# Fitting a minibinder to bacterial thymidylate synthase

The surface this binder covers on bacterial thymidylate synthase is a stretch of strands bordered by loops and helices. It is rich in arginine and lysine, with small polar and hydrophobic side chains between them.

Target sequence: MQITHLLEYTSRTQLRQWLAENHQTAKECWVTVNRSKQPRTDCIPYVEAVEEALCFGWIDSTVKRLPDGRCAQRLSPRRKSSHWTDLNLQRCRSLAERGLMTEAGWQAMPE

The 65-residue starting binder: MSPEEFLAFIRLEQIWILNNVKNGRGQGFSEAEIRESAQENVDFLEPLEQEELRAFVEEELRRAQ

Backbone model:
Amino acid sequence: MQITHLLEYTSRTQLRQWLAENHQTAKECWVTVNRSKQPRTDCIPYVEAVEEALCFGWIDSTVKRLPDGRCAQRLSPRRKSSHWTDLNLQRCRSLAERGLMTEAGWQAMPE
Amino acid sequence: MSPEEFLAFIRLEQIWILNNVKNGRGQGFSEAEIRESAQENVDFLEPLEQEELRAFVEEELRRAQ
């Protein structure tokens, strides 16, 4: 496991700001997320982190478990040849309807 | 938590795990990295959730071959 930079945010707004500032220059980030059924206030719900990534043309992939039970989710810029899953296409349509997509997110979508 | 809520969560995790595996392959990660990630994700969950998801993860990793 080579987590070089861990974003320990508690709201999606913090992650959105980081992506707004860094999505063009950073190669990846790791963000703490909650994927369990129990609510947590010390990290972002997983789906919300994925939604923010998609808004900026980024994608979730691998995860690592932290010693404290949180999940560290890797996010990175979507590669040009990356396959689009039906789930992520559906998420992008929903994000667009909610007014959340950025130009970077639109440019990353398939034609 | 009701049995219906438990099963709904299991199905949700199945969807998330499948998507992570497909995304990881599309981003060029090795099968070893993808397996480690899926196994660590299941290990993060509650024990009853782990019991329900273990076979699913192994089948999905096999199916990708």
């Amino acid at each position: 496991m080579q987590i070089t930079h861990l974003l320990e945010y508690t709201s999606r707004t913090q992650l959105r700001q980081w992506l707004a500032e860094n999505h063009q220059t950073a190669k990846e980030c790791w963000v703490t997320v909650n994927r369990s059924k129990q609510p947590r206030t010390d990290c972002i719900p997983y789906v919300e982190a994925v939604e923010e990534a998609l808004c900026f043309g980024w994608i979730d992939s691998t995860v690592k478990r932290l010693p404290d039970g949180r999940c560290a989710q890797r996010l990175s810029p979507r590669r040009k040849s990356s396959h689009w899953t039906d789930l992520n296409l559906q998420r992008c349509r929903s994000l667009a309807e909610r007014g959340l997509m950025t130009e970077a997110g639109w440019q990353a979508m398939p034609e | 938590m009701s049995p219906e809520e438990f099963l709904a969560f299991i199905r949700l995790e199945q969807i998330w795990i499948l998507n992570n595996v497909k995304n990881g392959r599309g981003q060029g990660f090795s099968e070893a990295e993808i397996r480690e990630s899926a196994q660590e994700n299941v290990d993060f969950l509650e024990p009853l959730e782990q019991e329900e998801l273990r076979a699913f993860v192994e089948e999905e990793l096999r199916r990708a071959q």

All structures and outcomes here are computed predictions, with no experiment behind them. Each round applies one or two swaps to the working design, the best binder so far, and only improvements carry forward.

## Round 1: N23M+E49L

Problem: In binder helix 1, Asn23 touches target Ile59 and hydrogen-bonds to Asp60, while Glu49 in binder helix 3 grazes target Lys37. Does N23M+E49L strengthen the binder's hold?

Solution: No, predicted binding gets far weaker, and no reliable bound arrangement emerges. Methionine cannot reproduce asparagine's hydrogen bonds, a plausible cause, but the paired swaps cannot be judged separately.

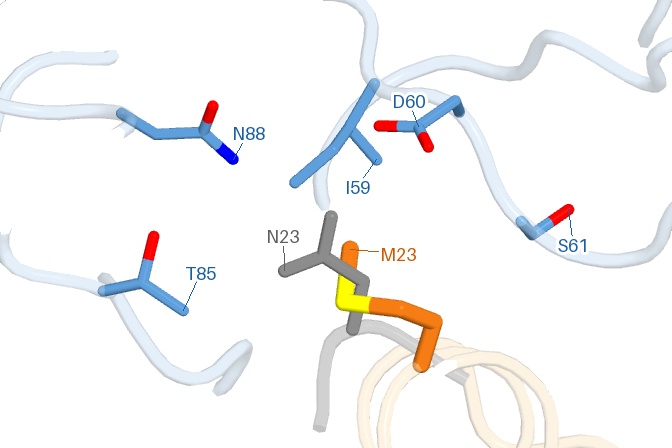
N23M near target Ile59, Asp60 and Asn88, with the old side chain gray, the new one orange and target residues blue. These views use one predicted model apiece and draw its polar contacts as dashes; the text goes by what most predictions agree on, which may be fewer bonds.

## Round 2: Q27E

Problem: Gln27 in binder helix 1 touches target Ile59 and hydrogen-bonds to Ser76, Pro77, Arg79 and Ser82. Does Q27E weaken the interaction?

Solution: No, the modelled interaction tightens, and Q27E is kept. The glutamate retains the bond to target Ser76 and forms a salt bridge with Arg74. A negative charge probably suits this basic neighborhood.

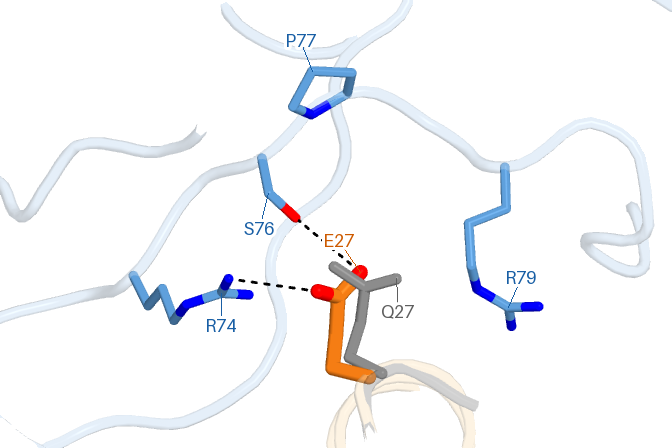
Q27E near target Arg74, Ser76 and Arg79, with the old binder overlaid on the new pose.

## Round 3: N41M

Problem: Asn41 in binder helix 2 hydrogen-bonds to target Arg35 and touches Val63. How would binding shift with N41M?

Solution: It is predicted not to shift, so the working design stands. Methionine touches both partners and bonds to the arginine through its backbone, which may make the side-chain amide dispensable.

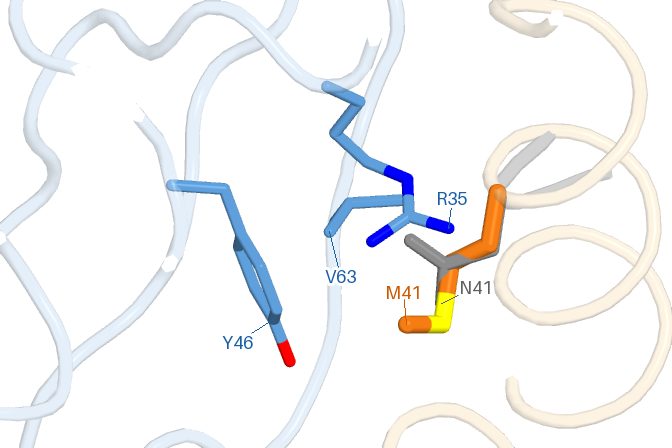
N41M beside target Arg35, Tyr46 and Val63.

## Round 4: D43E

Problem: Asp43 in binder helix 2 only brushes target Arg65. Is D43E harmful or helpful?

Solution: Neither, by the prediction, and aspartate stays. Glutamate offers the same charge on a longer chain, yet still hardly reaches the arginine.

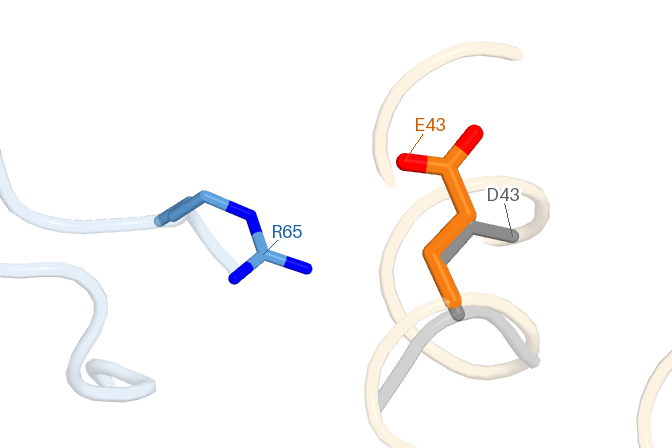
D43E beside target Arg65.

## Round 5: M1Y

Problem: The binder's first residue, Met1, rests against target Lys37. Does M1Y strengthen binding?

Solution: No, computed binding gets weaker, and the swap is dropped. Tyrosine rests on the same lysine, so the contacts do not explain the loss.

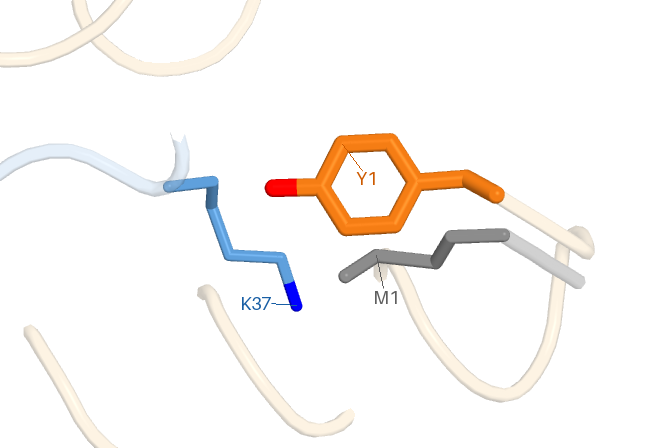
M1Y beside target Lys37.

## Round 6: F29R

Problem: Phe29, in the loop after binder helix 1, lies against target Met1, Thr62 and Arg74. Does F29R weaken the interaction?

Solution: Yes, the predicted interaction weakens greatly, so phenylalanine stays. The binder cannot be placed with confidence. Losing the ring and bringing a positive charge near target Arg74 are both likely costs.

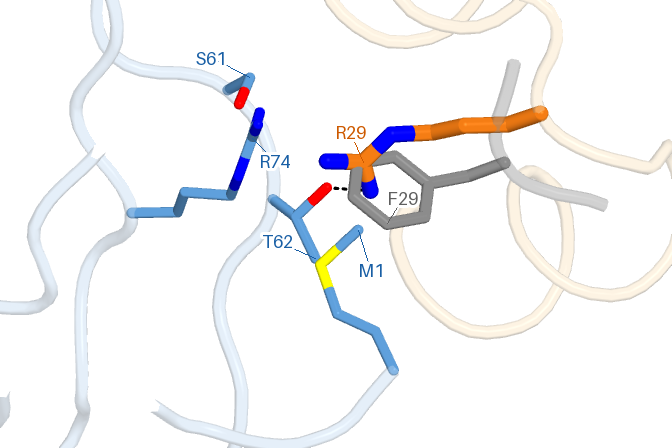
F29R near target Met1, Thr62 and Arg74.

## Round 7: L45I

Problem: Leu45, in the loop after binder helix 2, leans on target Arg35. How would binding shift with L45I?

Solution: It is expected to weaken, so leucine stays. Isoleucine scarcely meets the arginine, and binder Asn41 also loses its packing there. Branching closer to the backbone may fit this spot poorly.

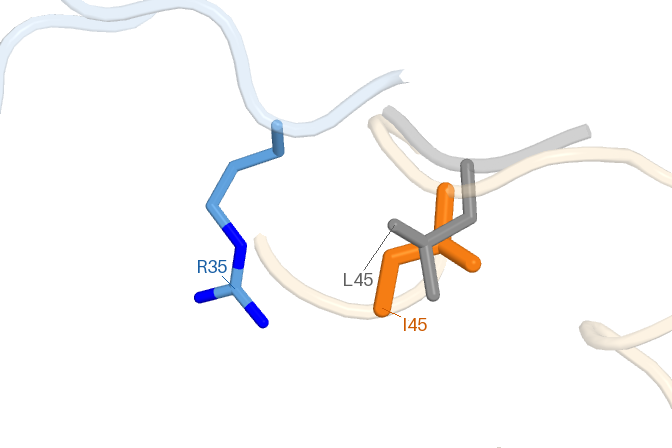
L45I beside target Arg35.

## Round 8: E49F

Problem: Glu49 in binder helix 3 makes only glancing contact with target Lys37. Is E49F harmful or helpful?

Solution: Helpful, by the prediction, and E49F joins the working design. The ring settles against target Lys37, probably along its hydrocarbon stem. Binder Glu46 also gains contact with target Ser36 and a hydrogen bond to the Lys37 backbone, which may secure this edge of the interface.

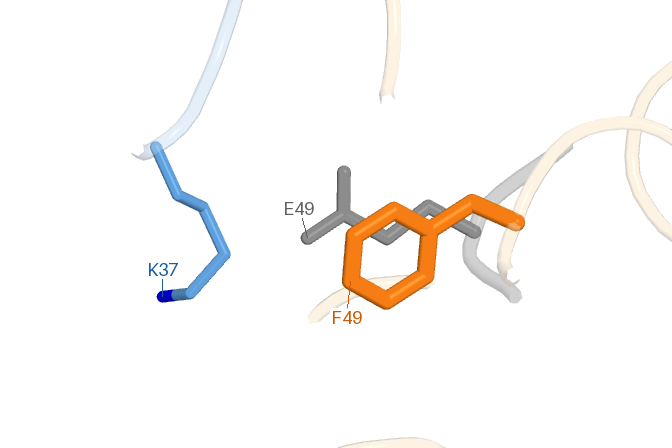
E49F beside target Lys37.

## Round 9: N41M+F44I

Problem: In binder helix 2, Asn41 meets target Arg35 and Val63, while binder Phe44 lies against target Arg35, Arg65, Arg70 and Cys71. Does N41M+F44I strengthen the hold?

Solution: No, modelled binding gets weaker, and neither swap is kept. Methionine makes no hydrogen bond to target Arg35, and isoleucine loses touch with Arg35 and Arg70. Since N41M alone was neutral on an earlier design, suspicion falls on the missing ring.

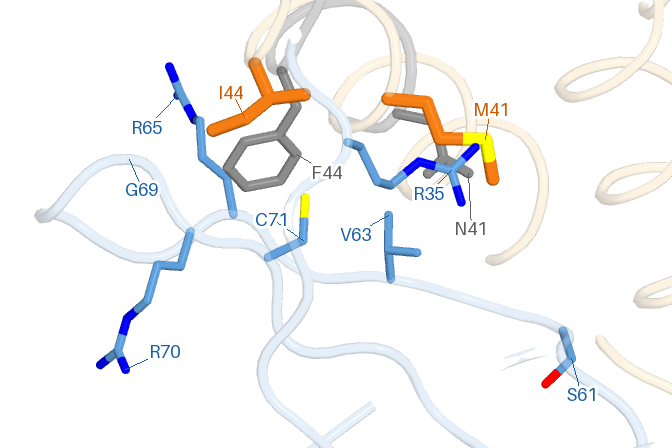
N41M+F44I among target Arg35, Val63, Arg65, Arg70 and Cys71.

## Round 10: E46Y

Problem: Binder loop residue Glu46 touches target Ser36 and hydrogen-bonds to the backbone of Lys37 and Gln38. Does E46Y weaken the interaction?

Solution: Yes, the predicted interaction weakens sharply, so glutamate stays. No dependable pose is found. A carboxylate can accept several hydrogen bonds from backbone amides, an arrangement that bulky tyrosine probably cannot copy.

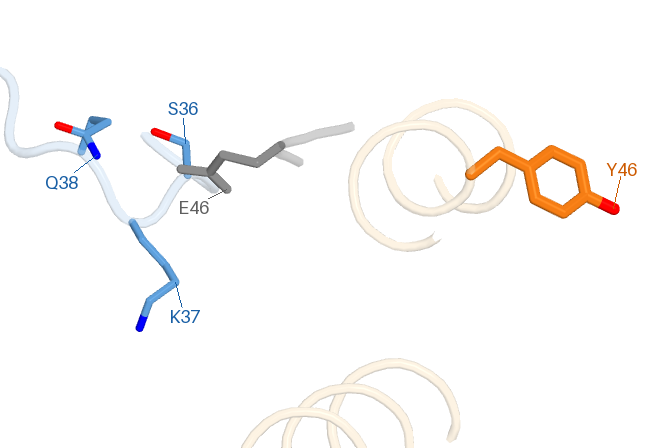
E46Y near target Ser36, Lys37 and Gln38, with the variant overlaid on the earlier pose.

## Round 11: D43E

Problem: With E49F now in place, binder Asp43 still just skims target Arg65. How would binding shift with D43E?

Solution: It is expected to stay about level, and the swap is set aside. The contact remains marginal with glutamate.

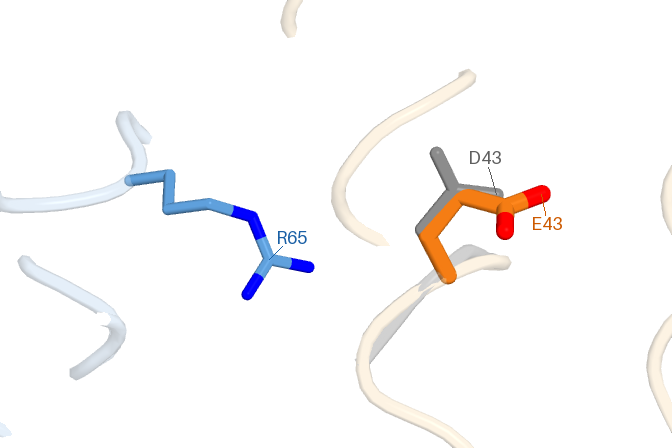
D43E next to target Arg65.

## Round 12: F44I

Problem: The ring of binder Phe44 sits among target Arg35, Arg65, Arg70 and Cys71. Is F44I alone harmful or helpful?

Solution: Very harmful, according to the prediction, so it is dropped. Isoleucine picks up target Val63 but loses Arg70, and a flat ring probably fits better among arginines. The contacts leave unclear why the loss was milder alongside N41M.

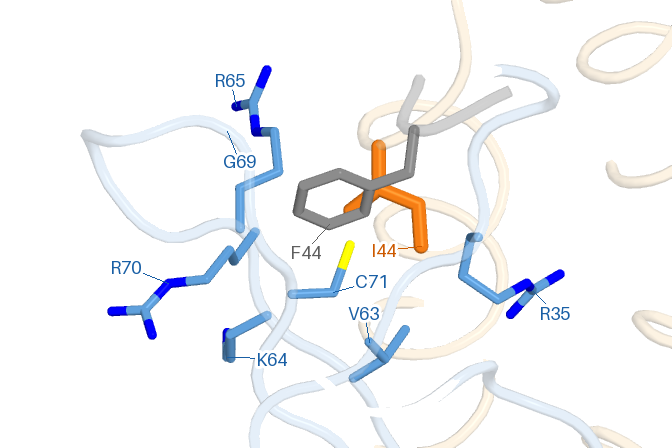
F44I among target Arg35, Val63, Arg65, Arg70 and Cys71.

## Round 13: N20S

Problem: Asn20 in binder helix 1 hydrogen-bonds to target Asp60 and the Ser61 backbone. Does N20S strengthen binding?

Solution: No, computed binding stays roughly where it was, and asparagine remains. Serine keeps only the backbone bond, suggesting that a small polar side chain is enough.

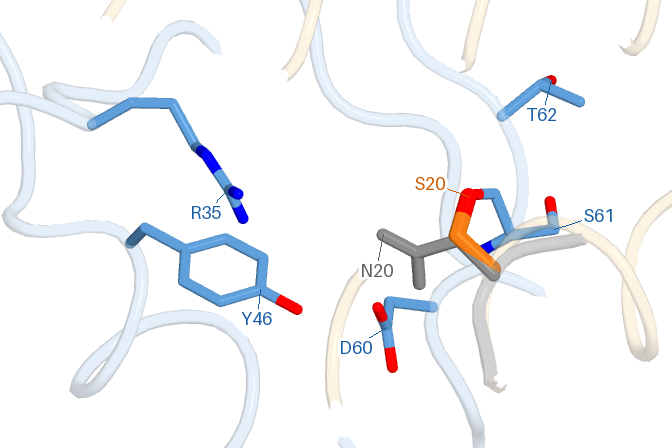
N20S near target Asp60 and Ser61.

## Round 14: G24T+D43E

Problem: Gly24 in binder helix 1 hardly meets target Ser61 and Thr62, and binder Asp43 grazes target Arg65. Does G24T+D43E weaken the interaction?

Solution: No, the predicted interaction tightens, and both swaps carry forward. Threonine presses on target Ser61, perhaps filling space that glycine left empty, while the glutamate stays peripheral. D43E alone was neutral on this same design, which points to G24T, by itself or in combination.

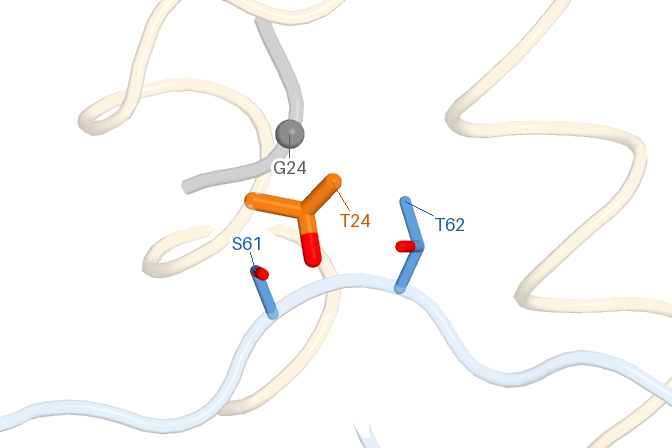
G24T beside target Ser61 and Thr62.

## Round 15: E46A

Problem: Binder Glu46 holds the target loop from Ser36 to Gln38 through packing and hydrogen bonds. How would binding shift with E46A?

Solution: It is predicted to weaken greatly, so the swap is discarded. Alanine finds no lasting contact, and the binder sits differently. With both a large and a small replacement faring badly, the carboxylate's bonds look like an anchor.

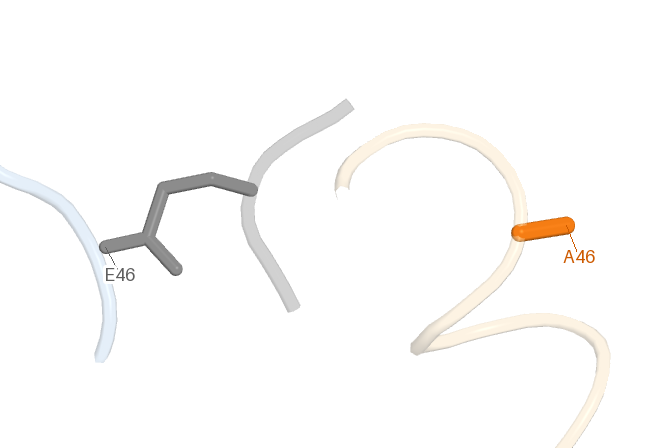
E46A, with the old binder overlaid on the new pose and no target residue near enough to draw.

## Round 16: W16D

Problem: Trp16 in binder helix 1 covers target Tyr46 and Val47. Is W16D harmful or helpful?

Solution: Very harmful to modelled binding, so tryptophan stays. Aspartate still touches target Tyr46 and gains a salt bridge with Arg91, but loses Val47. The charge pair apparently cannot repay the loss of hydrophobic cover.

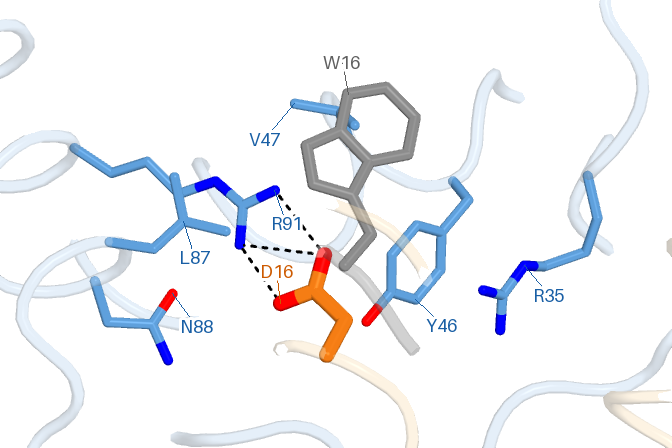
W16D near target Tyr46, Val47 and Arg91.

## Round 17: F44Y

Problem: Binder Phe44 now contacts target Arg35, Lys64, Arg65, Arg70 and Cys71. Does F44Y strengthen the hold?

Solution: No, predicted binding gets weaker, and phenylalanine remains. Tyrosine loses target Lys64 and Arg65, perhaps because the ring shifts to accommodate its hydroxyl.

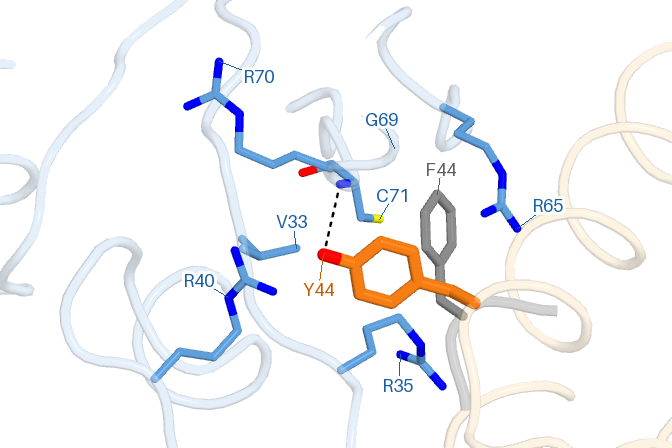
F44Y among target Arg35, Arg65, Arg70 and Cys71.

## Round 18: I15V+F29L

Problem: Ile15 in binder helix 1 brushes target Leu87, while binder Phe29 spans target Met1, Ser61, Thr62 and Arg74. Does I15V+F29L weaken the interaction?

Solution: Yes, the computed interaction is much weaker, and both swaps are dropped. Valine nestles against target Leu87, but the new leucine misses target Ser61 and Arg74. A need for the ring would agree with round 6, though neither swap is tested alone.

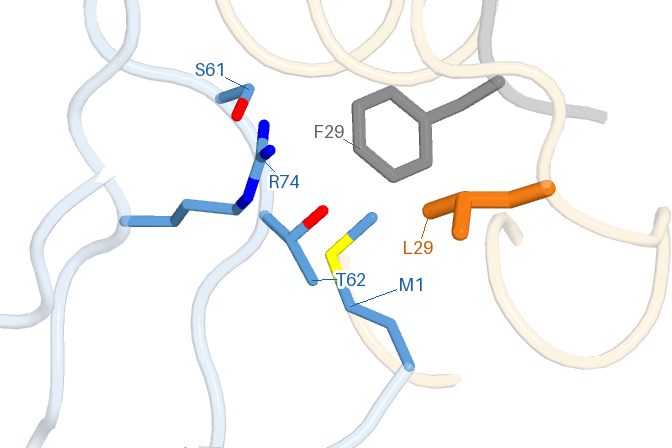
F29L near target Met1, Ser61, Thr62 and Arg74.

## Round 19: I15F

Problem: Binder Ile15 lies just within reach of target Leu87. How would binding shift with I15F?

Solution: It is expected to weaken severely, so isoleucine stays. The ring does meet target Leu87, but binder Asn19, Lys22 and Asn23 lose, respectively, packing with target Leu87, packing with Thr85 and a hydrogen bond to Asp60. The added bulk may nudge helix 1 out of position.

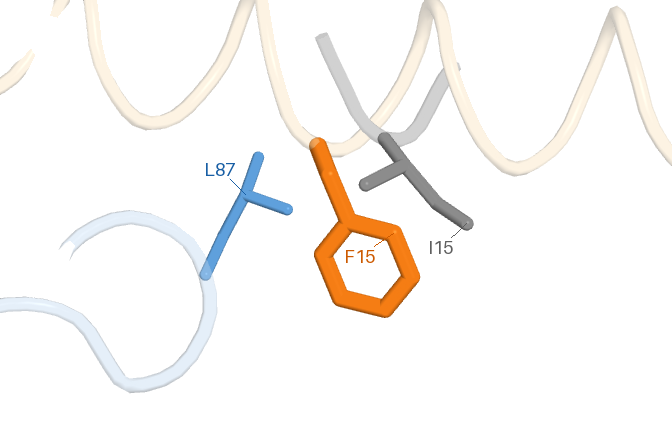
I15F beside target Leu87.

## The final design

The best design comes from round 14 and carries G24T+Q27E+D43E+E49F. It is predicted to bind far better than the start, with a confidently modelled interface.

Final sequence: MSPEEFLAFIRLEQIWILNNVKNTRGEGFSEAEIRESAQENVEFLEPLFQEELRAFVEEELRRAQ

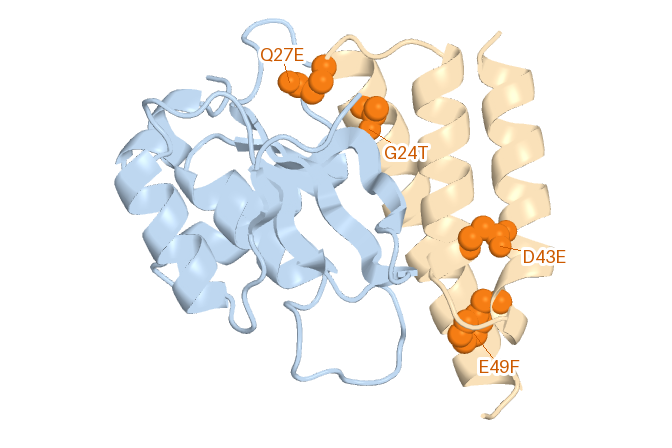
The whole final complex, with the target pale blue, the binder pale orange and side chains that differ from the start as orange spheres.

## What this target wants

The predictions favor aromatic side chains at four binder positions: Trp16 over target Tyr46 and Val47, Phe29 against target Thr62 and Arg74, Phe44 among the target's arginines, and Phe49 on target Lys37. Basic residues thus seem to offer packing surfaces as well as charges.

They also favor well-placed polar groups. Binder Glu46 grips the backbone of target Lys37 and Gln38. Binder Glu27 suits a basic patch, ending up against target Arg79 and Ser82 without its earlier salt bridge, and binder Thr24 probably adds useful contact with target Ser61. Binder Asn23 may be worth keeping for its bonds to target Asp60, while binder positions 20, 41 and 43 tolerate the single swaps tried.

The predictions argue against replacing the interface rings with charged or aliphatic side chains, removing the carboxylate at binder position 46, or adding a ring at positions 1 and 15. Even conservative swaps such as L45I and F44Y cost predicted binding, so shape appears to matter alongside chemical class.